Refining a Helical Minibinder Against an ArsR-Family Regulator

The target is a DNA-binding transcriptional regulator of the ArsR family, and the sequence used here may be only one domain of it. The binder is a minibinder of 83 residues. Both the structures and the effects on binding described below were computed, and none has been tested by experiment.

Target sequence: MTTTDQISGVFAALADPTRRAILARLARGEATVNELAAPFPISAQAVSKHLNVLEKAGLIVRTREAQWRRCRIEPAPLRDVASWVAQYRLLWEERYDTLGTYLDDLQKEQP

Starting binder sequence: DKIEEPKEILQEFAAQVEILLLALYQRVKTEDEGKGAKKQLDKVQKAFDKAAKELKNPTSAEELKDVLKELKAIFRSLMKLLQ

This is the structural model for those sequences.
């Protein structure tokens, strides 16, 4: 039962494209807040707020060294999401097929 | 705006595909699977980057259909890798 709650939390935390980009960077290796902020047009303070959301979702772990505040990705919640999607693959495929039909209809109305 | 709702749904799909891609990279990294799996993921990542770029400022249903087609192909590739 808690697996579904964890999956919802992951999707909610990753609804924001900046948080997805931060997590993608961490997938390549751990980083400090300053290193994470460097490629984005946002402040280190804004990155820290995103990291709080990711940490609450279980997607990252932060070290508490006084000088070293490094973040690393936590792979288990991502693995759980992937397994869940695979279990319901046909429902996902039907959803985007329905979108395709809708777009076909729009294209016919606006040649 | 007639394409705004389908654009939002498609952005949702793209976010979900991006999450799956992240998950598979982590699985390949932690399981130390062969370089073939990583090479396949790199191809899928490249295709996803193209689709995501096209989705930033779509102007027509045709552009959204093209992105959807790309994302469907990516999703199927990711499902094969999960098996």
């Amino acid at each position: 039962m808690t697996t579904t709650d964890q999956i919802s939390g992951v999707f909610a935390a990753l609804a924001d494209p900046t948080r997805r980009a931060i997590l993608a960077r961490l997938a390549r290796g751990e980083a400090t807040v300053n290193e994470l902020a460097a490629p984005f047009p946002i402040s280190a303070q804004a990155v820290s707020k995103h990291l709080n959301v990711l940490e609450k979702a279980g997607l990252i772990v932060r070290t508490r060294e006084a000088q070293w505040r490094r973040c690393r990705i936590e792979p288990a919640p991502l693995r759980d999401v992937a397994s869940w999607v695979a279990q319901y693959r046909l429902l996902w495929e039907e959803r985007y097929d329905t979108l395709g039909t809708y777009l076909d209809d729009l294209q016919k109305e606006q040649p | 705006d007639k394409i705004e709702e389908p654009k939002e749904i498609l952005q949702e799909f793209a976010a979900q595909v991006e999450i799956l891609l992240l998950a598979l990279y982590q699985r390949v990294k932690t399981e130390d699977e062969g370089k073939g799996a990583k090479k396949q993921l790199d191809k899928v990542q490249k295709a996803f980057d193209k689709a995501a770029k096209e989705l930033k400022n779509p102007t027509s249903a045709e552009e959204l259909k093209d992105v959807l087609k790309e994302l469907k192909a990516i999703f199927r590739s990711l499902m094969k890798l999960l098996q």

The starting design laid two of its helices, the first and the third, against a largely helical surface of the target. From helix 1, Pro6, Ile9 and Leu10 met the target's Leu99, Tyr102 and Leu103, while Ile19, Leu20 and Leu22 covered Phe11, Leu14, Leu23, Ala24, Ala82 and Val85. From helix 3, Leu64, Leu68, Phe75, Met79 and Leu82 added a second greasy strip. Charged pairs lay among these contacts: binder Glu12 with target Arg95, Glu18 with Arg20, Lys65 with Asp104, and Lys72 with Asp97. This design was the first parent sequence. In each round, one or more substitutions were made in the current parent, and the variant replaced it only if its predicted binding was better.

The first round changed isoleucine 19 to phenylalanine, leucine 22 to alanine and alanine 61 to glutamate. With these substitutions made together, predicted binding to the target went down sharply, and the parent sequence was kept. In the parent, Ile19 touched the target's Phe11 and Leu14, Leu22 touched Leu23 and Ala24, and Ala61 touched Leu106. The model found no reliable placement for the variant. Lost nonpolar bulk at 22 and a charge facing Leu106 may both have contributed, but the round cannot separate them.

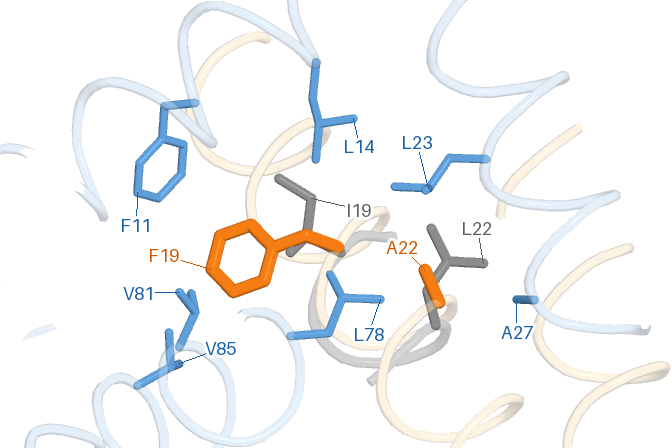
Isoleucine 19 to phenylalanine and leucine 22 to alanine, near target Phe11, Leu14 and Leu23; old side chains are gray, new ones orange and target residues blue. In every panel, a dashed line is a polar contact in that particular model; the discussion ignores those that don't recur across predictions.

The second round combined glutamate 12 to lysine, glutamate 18 to leucine and leucine 68 to serine. Modelled together, they were predicted to be detrimental, and the parent stayed in place. Glu12 and Glu18 had paired with the target's Arg95 and Arg20. Lys12 lost its partner, whereas Leu18 still lay against Arg20 and added contacts with Leu23 and Ala24. Ser68 exchanged contact with Leu99 for hydrogen bonds to Tyr96. The loss of two opposite-charge pairs is a likely reason for the decline.

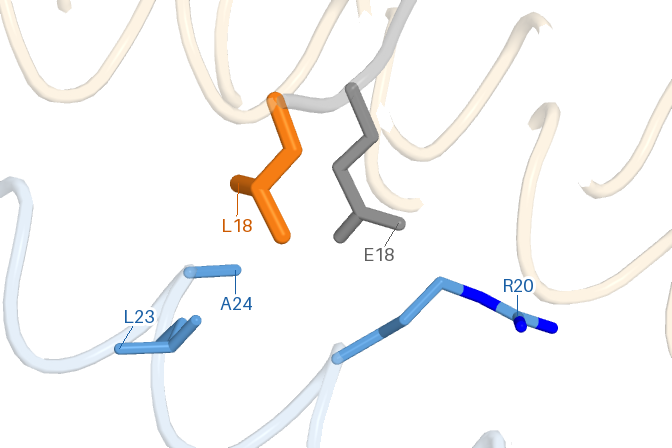
Glutamate 18 to leucine, with target Arg20, Leu23 and Ala24.

The third round changed leucine 22 to methionine, leucine 68 to valine and leucine 82 to serine. Applied to this binder, the set was predicted to be detrimental to binding, so the parent was retained. Met22 kept Leu23 and Ala24 and also reached Ala27, and Val68 still met Leu99. Ser82, however, no longer held Leu82's contact with the target's Ala82. Replacing a nonpolar side chain there with a small polar one may have cost binding, though the three changes were not tested apart.

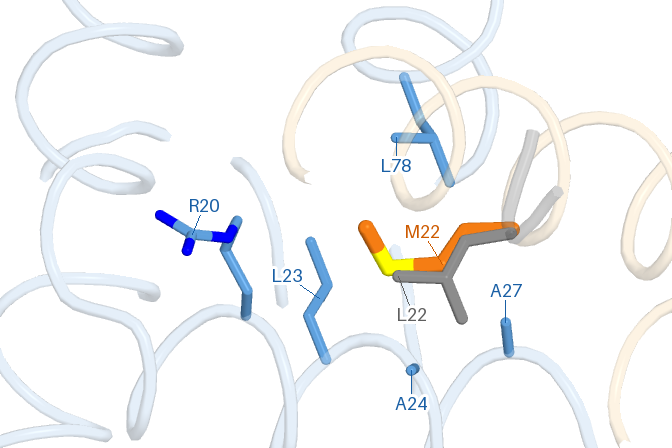
Leucine 22 to methionine, with target Leu23, Ala24 and Ala27.

The fourth round brought together proline 6 to arginine, leucine 10 to phenylalanine, glutamate 18 to glycine and leucine 64 to glycine. As a result, predicted affinity toward the target was lost by a large margin, and the parent was unchanged. Pro6 and Leu64 had both met Leu103, Leu10 had met Leu99, and Glu18 had paired with Arg20. The variant had no trustworthy modelled pose. Glycine has no side chain with which to replace either the charge at 18 or the nonpolar bulk at 64, a plausible part of the problem.

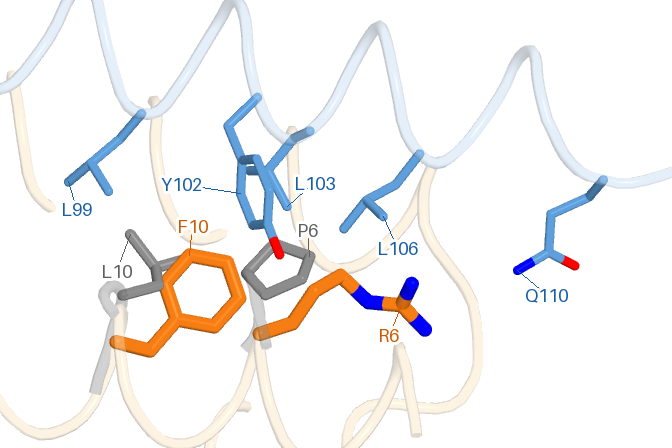
Proline 6 to arginine and leucine 10 to phenylalanine, near target Leu99, Tyr102 and Leu103.

The fifth round made one substitution, leucine 22 to aspartate. With it in place, predicted binding went down sharply, and the parent was kept. Leu22 had sat against the target's Leu23 and Ala24, and the variant could not be placed with confidence. Because nothing else changed, the loss belongs to this substitution. A negative charge is probably poorly suited to such nonpolar surroundings.

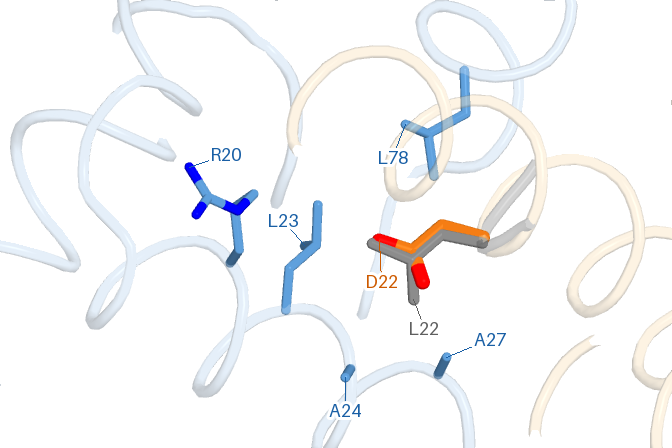
Leucine 22 to aspartate, with the variant laid onto the earlier design's pose, near target Leu23, Ala24 and Ala27.

The sixth round changed phenylalanine 13 to tryptophan. Modelled alone, it was predicted to be inconsequential, and the parent was not replaced. Both side chains rested on the target's Tyr96. The larger aromatic ring probably did much the same work as the smaller one. Elsewhere, Leu68 gained contact with Tyr96 while Glu12 lost its pairing with Arg95.

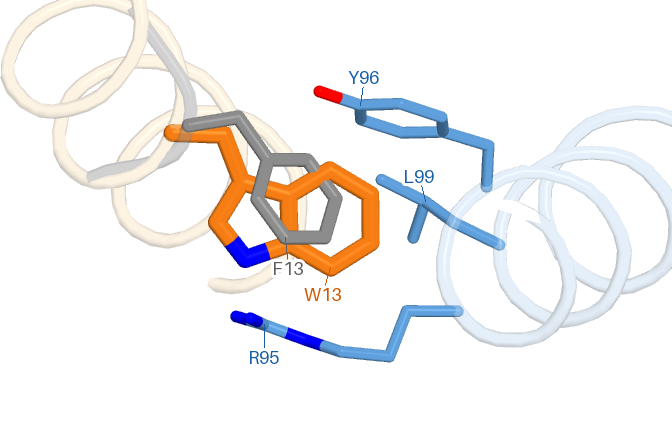
Phenylalanine 13 to tryptophan, with target Arg95, Tyr96 and Leu99.

The seventh round changed lysine 72 to arginine. Applied to this binder, it was predicted to be beneficial for binding, and the variant became the new parent sequence. Lys72 had paired with the target's Asp97 and lain against Tyr96. Arg72 kept both contacts and added a salt bridge with Glu93. That second acidic partner may explain the gain, even though Glu12 no longer paired with Arg95 in this model.

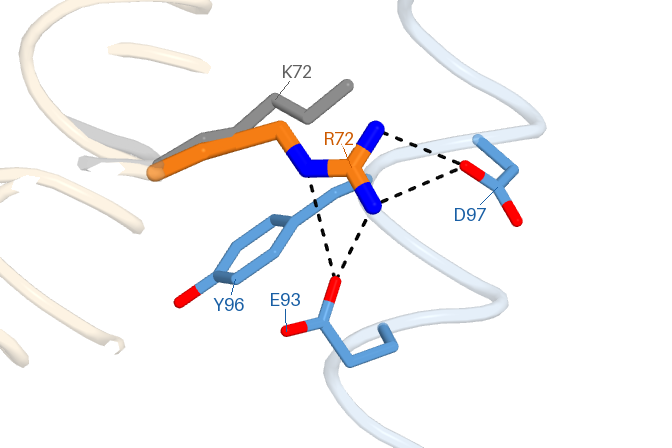
Lysine 72 to arginine, with target Glu93, Tyr96 and Asp97.

The eighth round changed lysine 65 to arginine. As a result, predicted affinity was neither gained nor lost, so the parent kept lysine. Either residue paired with the target's Asp104, hydrogen-bonded to Gln107 and touched Leu103. The retained positive charge is probably why the two behaved alike.

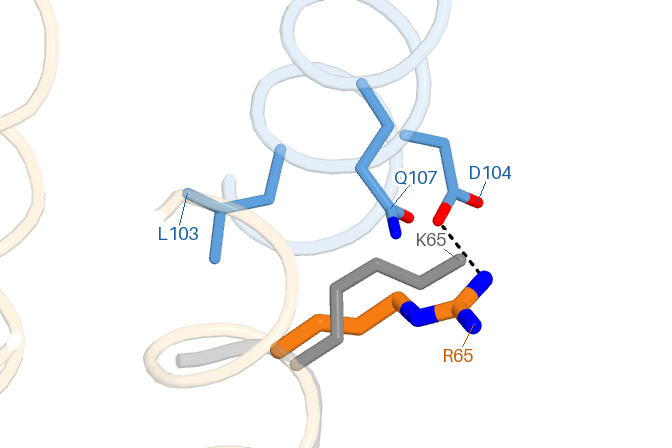
Lysine 65 to arginine, with target Leu103, Asp104 and Gln107.

The ninth round combined alanine 23 to valine, glutamine 26 to phenylalanine, leucine 64 to tyrosine and leucine 68 to methionine. With all four in place, predicted binding went down sharply, and the parent was retained. Tyr64 still met Leu103, and Met68 kept Tyr96 and Leu99 while adding Gly100. Val23 exchanged Leu78 for Ala82. Phe26 lost steady contact with the target, where Gln26 had touched Ala27, Ile73 and Pro75. The bulky aromatic ring may have fitted poorly there, but its share of the loss is unknown.

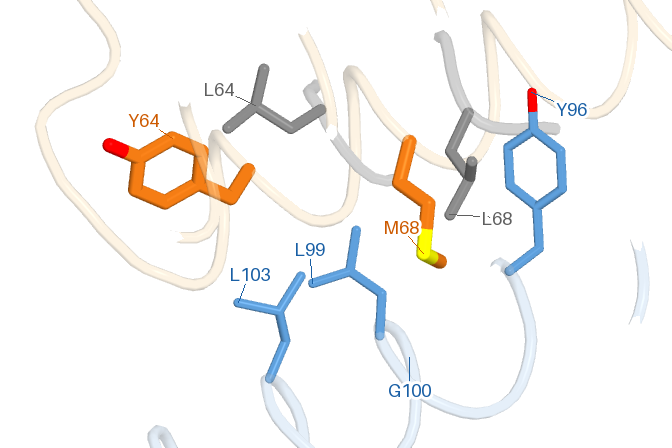
Leucine 68 to methionine and leucine 64 to tyrosine, near target Tyr96, Leu99 and Leu103.

The tenth round joined proline 6 to glycine, isoleucine 9 to leucine, leucine 20 to tyrosine and leucine 22 to valine. Modelled together, they were predicted to be strongly detrimental, and the parent remained. Gly6 only grazed Tyr102 and Leu103, and Tyr20 kept Val85 but lost Ala82. Leu9 held Leu99 and gained Tyr102, while Val22 still met Leu23 and Ala24. Reduced nonpolar cover at 6 and 20 is a possible cause, although the contacts hardly account for so large a drop.

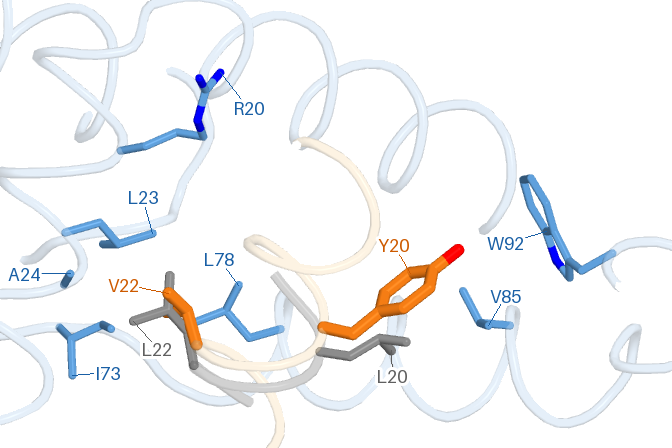
Leucine 22 to valine and leucine 20 to tyrosine, near target Leu23, Ala24 and Val85.

The eleventh round changed aspartate 1 to isoleucine, alanine 15 to valine, glutamine 16 to glutamate and glutamine 26 to arginine. Applied to this binder, the group was predicted to be detrimental to binding, and the parent was kept. Residue 1 had no steady target contact before or after. Val15 added Phe11 to its contact with Arg20, and Glu16 gained a hydrogen bond to Tyr96. Arg26 kept Ile73 but lost Ala27 and Pro75. That narrower contact may have outweighed the gains, though the round does not isolate it.

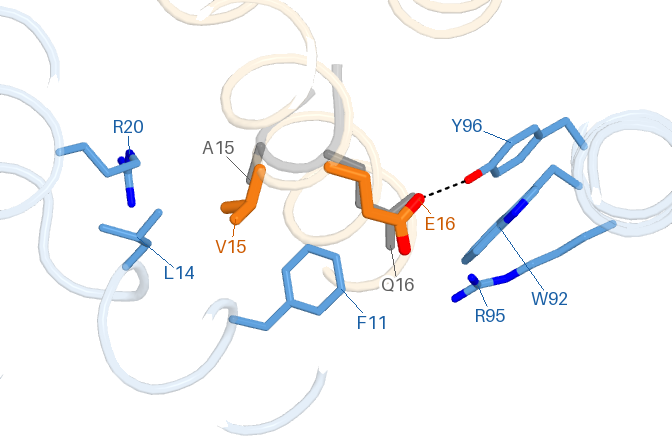
Glutamine 16 to glutamate and alanine 15 to valine, near target Phe11, Arg20 and Tyr96.

The twelfth round combined valine 17 to asparagine, alanine 23 to tyrosine and glutamine 26 to asparagine. As a result, predicted affinity toward the target was gained, and the variant became the new parent sequence. Ala23 had touched only the target's Leu78; Tyr23 met Leu78, Arg79 and Ala82. Asn17 merely brushed Tyr96, and Asn26 touched its neighbors more lightly than Gln26 had. The broader contact of the large aromatic residue at 23 is a likely contributor, but the three changes share the credit.

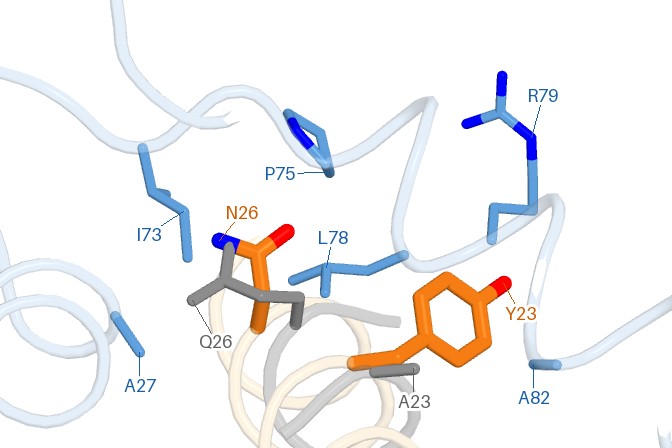
Alanine 23 to tyrosine and glutamine 26 to asparagine, near target Ala27, Leu78 and Arg79.

The thirteenth round changed glutamate 62 to glutamine. With this substitution, predicted binding stayed put, and the parent was not replaced. Glu62 had scarcely met the target's Gln107, whereas Gln62 formed a hydrogen bond with it. One added polar contact evidently counted for little in the prediction.

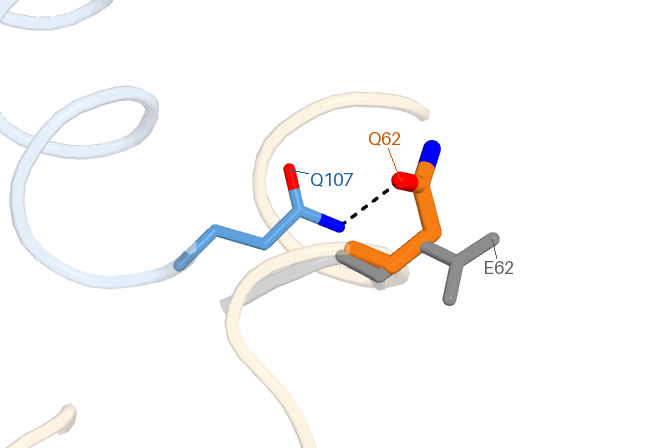
Glutamate 62 to glutamine, with target Gln107.

The fourteenth round brought together phenylalanine 13 to tryptophan, asparagine 17 to threonine, glutamate 18 to tyrosine and isoleucine 19 to tyrosine. Modelled together, they were predicted to be strongly detrimental, and the parent stayed. Phe13 now touched Trp92, Arg95, Tyr96 and Leu99, Glu18 paired with Arg20, and Ile19 met Phe11, Leu14 and Val81. No dependable pose emerged for the variant. Tyr18 could not replace the negative charge facing Arg20, which may have been one cause among several.

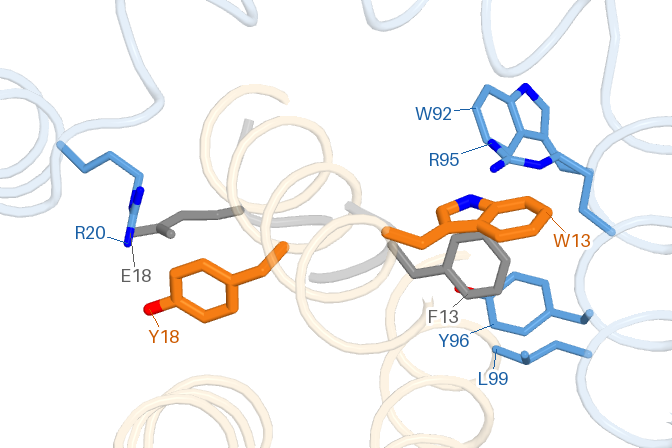
Phenylalanine 13 to tryptophan and glutamate 18 to tyrosine, with the variant laid onto the earlier design's pose, near target Arg20, Trp92 and Tyr96.

The fifteenth round changed alanine 15 to threonine, glutamine 16 to valine, leucine 68 to arginine and methionine 79 to leucine. Applied to this binder, the set was predicted to be beneficial, and it was carried forward as the new parent sequence. Thr15 made firmer contact with Phe11, and Val16 kept Phe11, Val85 and Trp92. Arg68 gave up Leu99 but hydrogen-bonded to the backbone of Tyr96 and touched Gly100. Leu79 kept Ala86 and Arg89 without Val85. The nonpolar side chain at 16 and the new hydrogen bond at 68 both seem favorable, but neither was isolated.

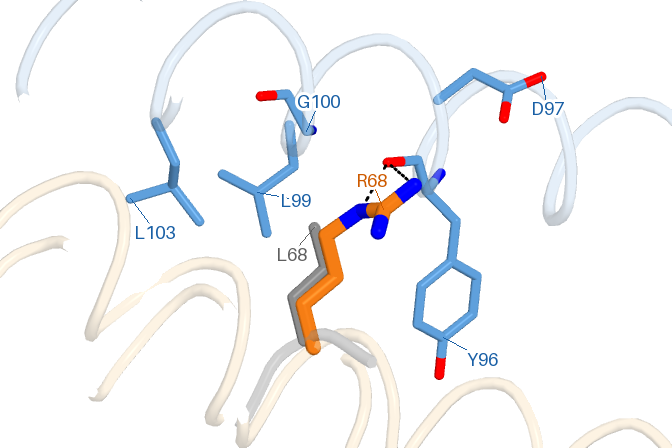
Leucine 68 to arginine, with target Tyr96, Leu99 and Gly100.

The sixteenth round changed leucine 22 to isoleucine. As a result, predicted affinity toward the target was gained, and the variant became the parent sequence. Both residues met the target's Leu23 and Ala24, so the direct contacts do not explain the improvement. Nearby, Tyr23 regained Ala82 and Asn26 gained Ala27, while Thr15 lost Phe11.

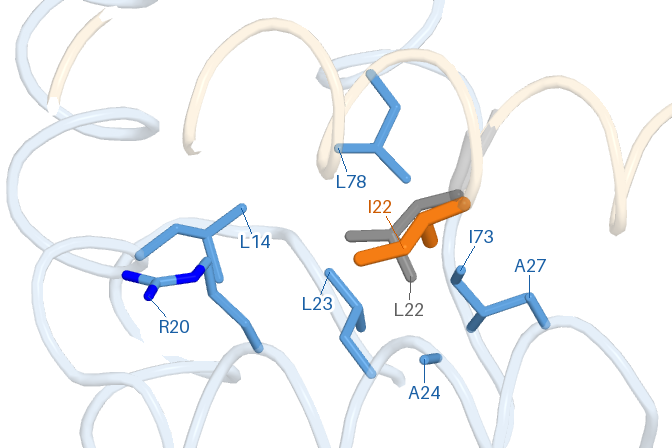
Leucine 22 to isoleucine, with target Leu23, Ala24 and Leu78.

This last variant was the best design overall, and its predicted binding was far better than that of the starting design.

Final binder sequence: DKIEEPKEILQEFATVNEILLIYLYNRVKTEDEGKGAKKQLDKVQKAFDKAAKELKNPTSAEELKDVRKELRAIFRSLLKLLQ

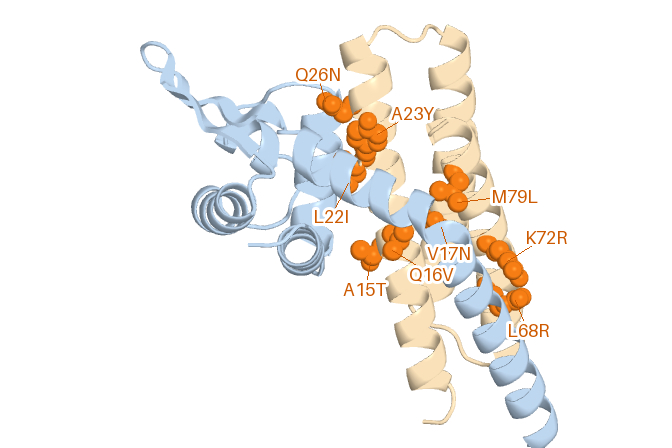
The whole final complex, with the target pale blue, the binder pale orange and the side chains that differ from the start shown as orange spheres.

Taken together, the predictions favor a binder that covers this target with two nonpolar strips and places charges only where the target offers a partner. On helix 1, positions 6, 9, 10, 19, 20 and 22 carry much of the nonpolar contact. Position 22 gives the clearest lesson: isoleucine improved on leucine, while aspartate was strongly unfavorable. Position 13 suits an aromatic residue, with phenylalanine and tryptophan about equal when compared alone. Tyrosine at 23 looks promising for reaching Leu78, Arg79 and Ala82, though it was tested only in company.

On helix 3, positions 64, 75, 79 and 82 supply nonpolar contact, and a basic residue at 65 answers Asp104. Arginine at 72 is the best-supported charged choice, since it alone improved the prediction while facing Glu93 and Asp97. Arginine at 68 belonged to a favorable group, so a nonpolar residue is not essential there, but its own effect is unproven.

Glutamate at 18 is worth keeping opposite Arg20: every group that replaced it fared worse, although other changes were always present. The pairing of Glu12 with Arg95 came and went among the models and deserves less weight. The predictions advise most firmly against an acidic residue at 22. They advise more tentatively against glycine at 6 or 64, serine at 82, and phenylalanine or arginine at 26. An extra hydrogen bond alone is no assurance of gain, as position 62 showed.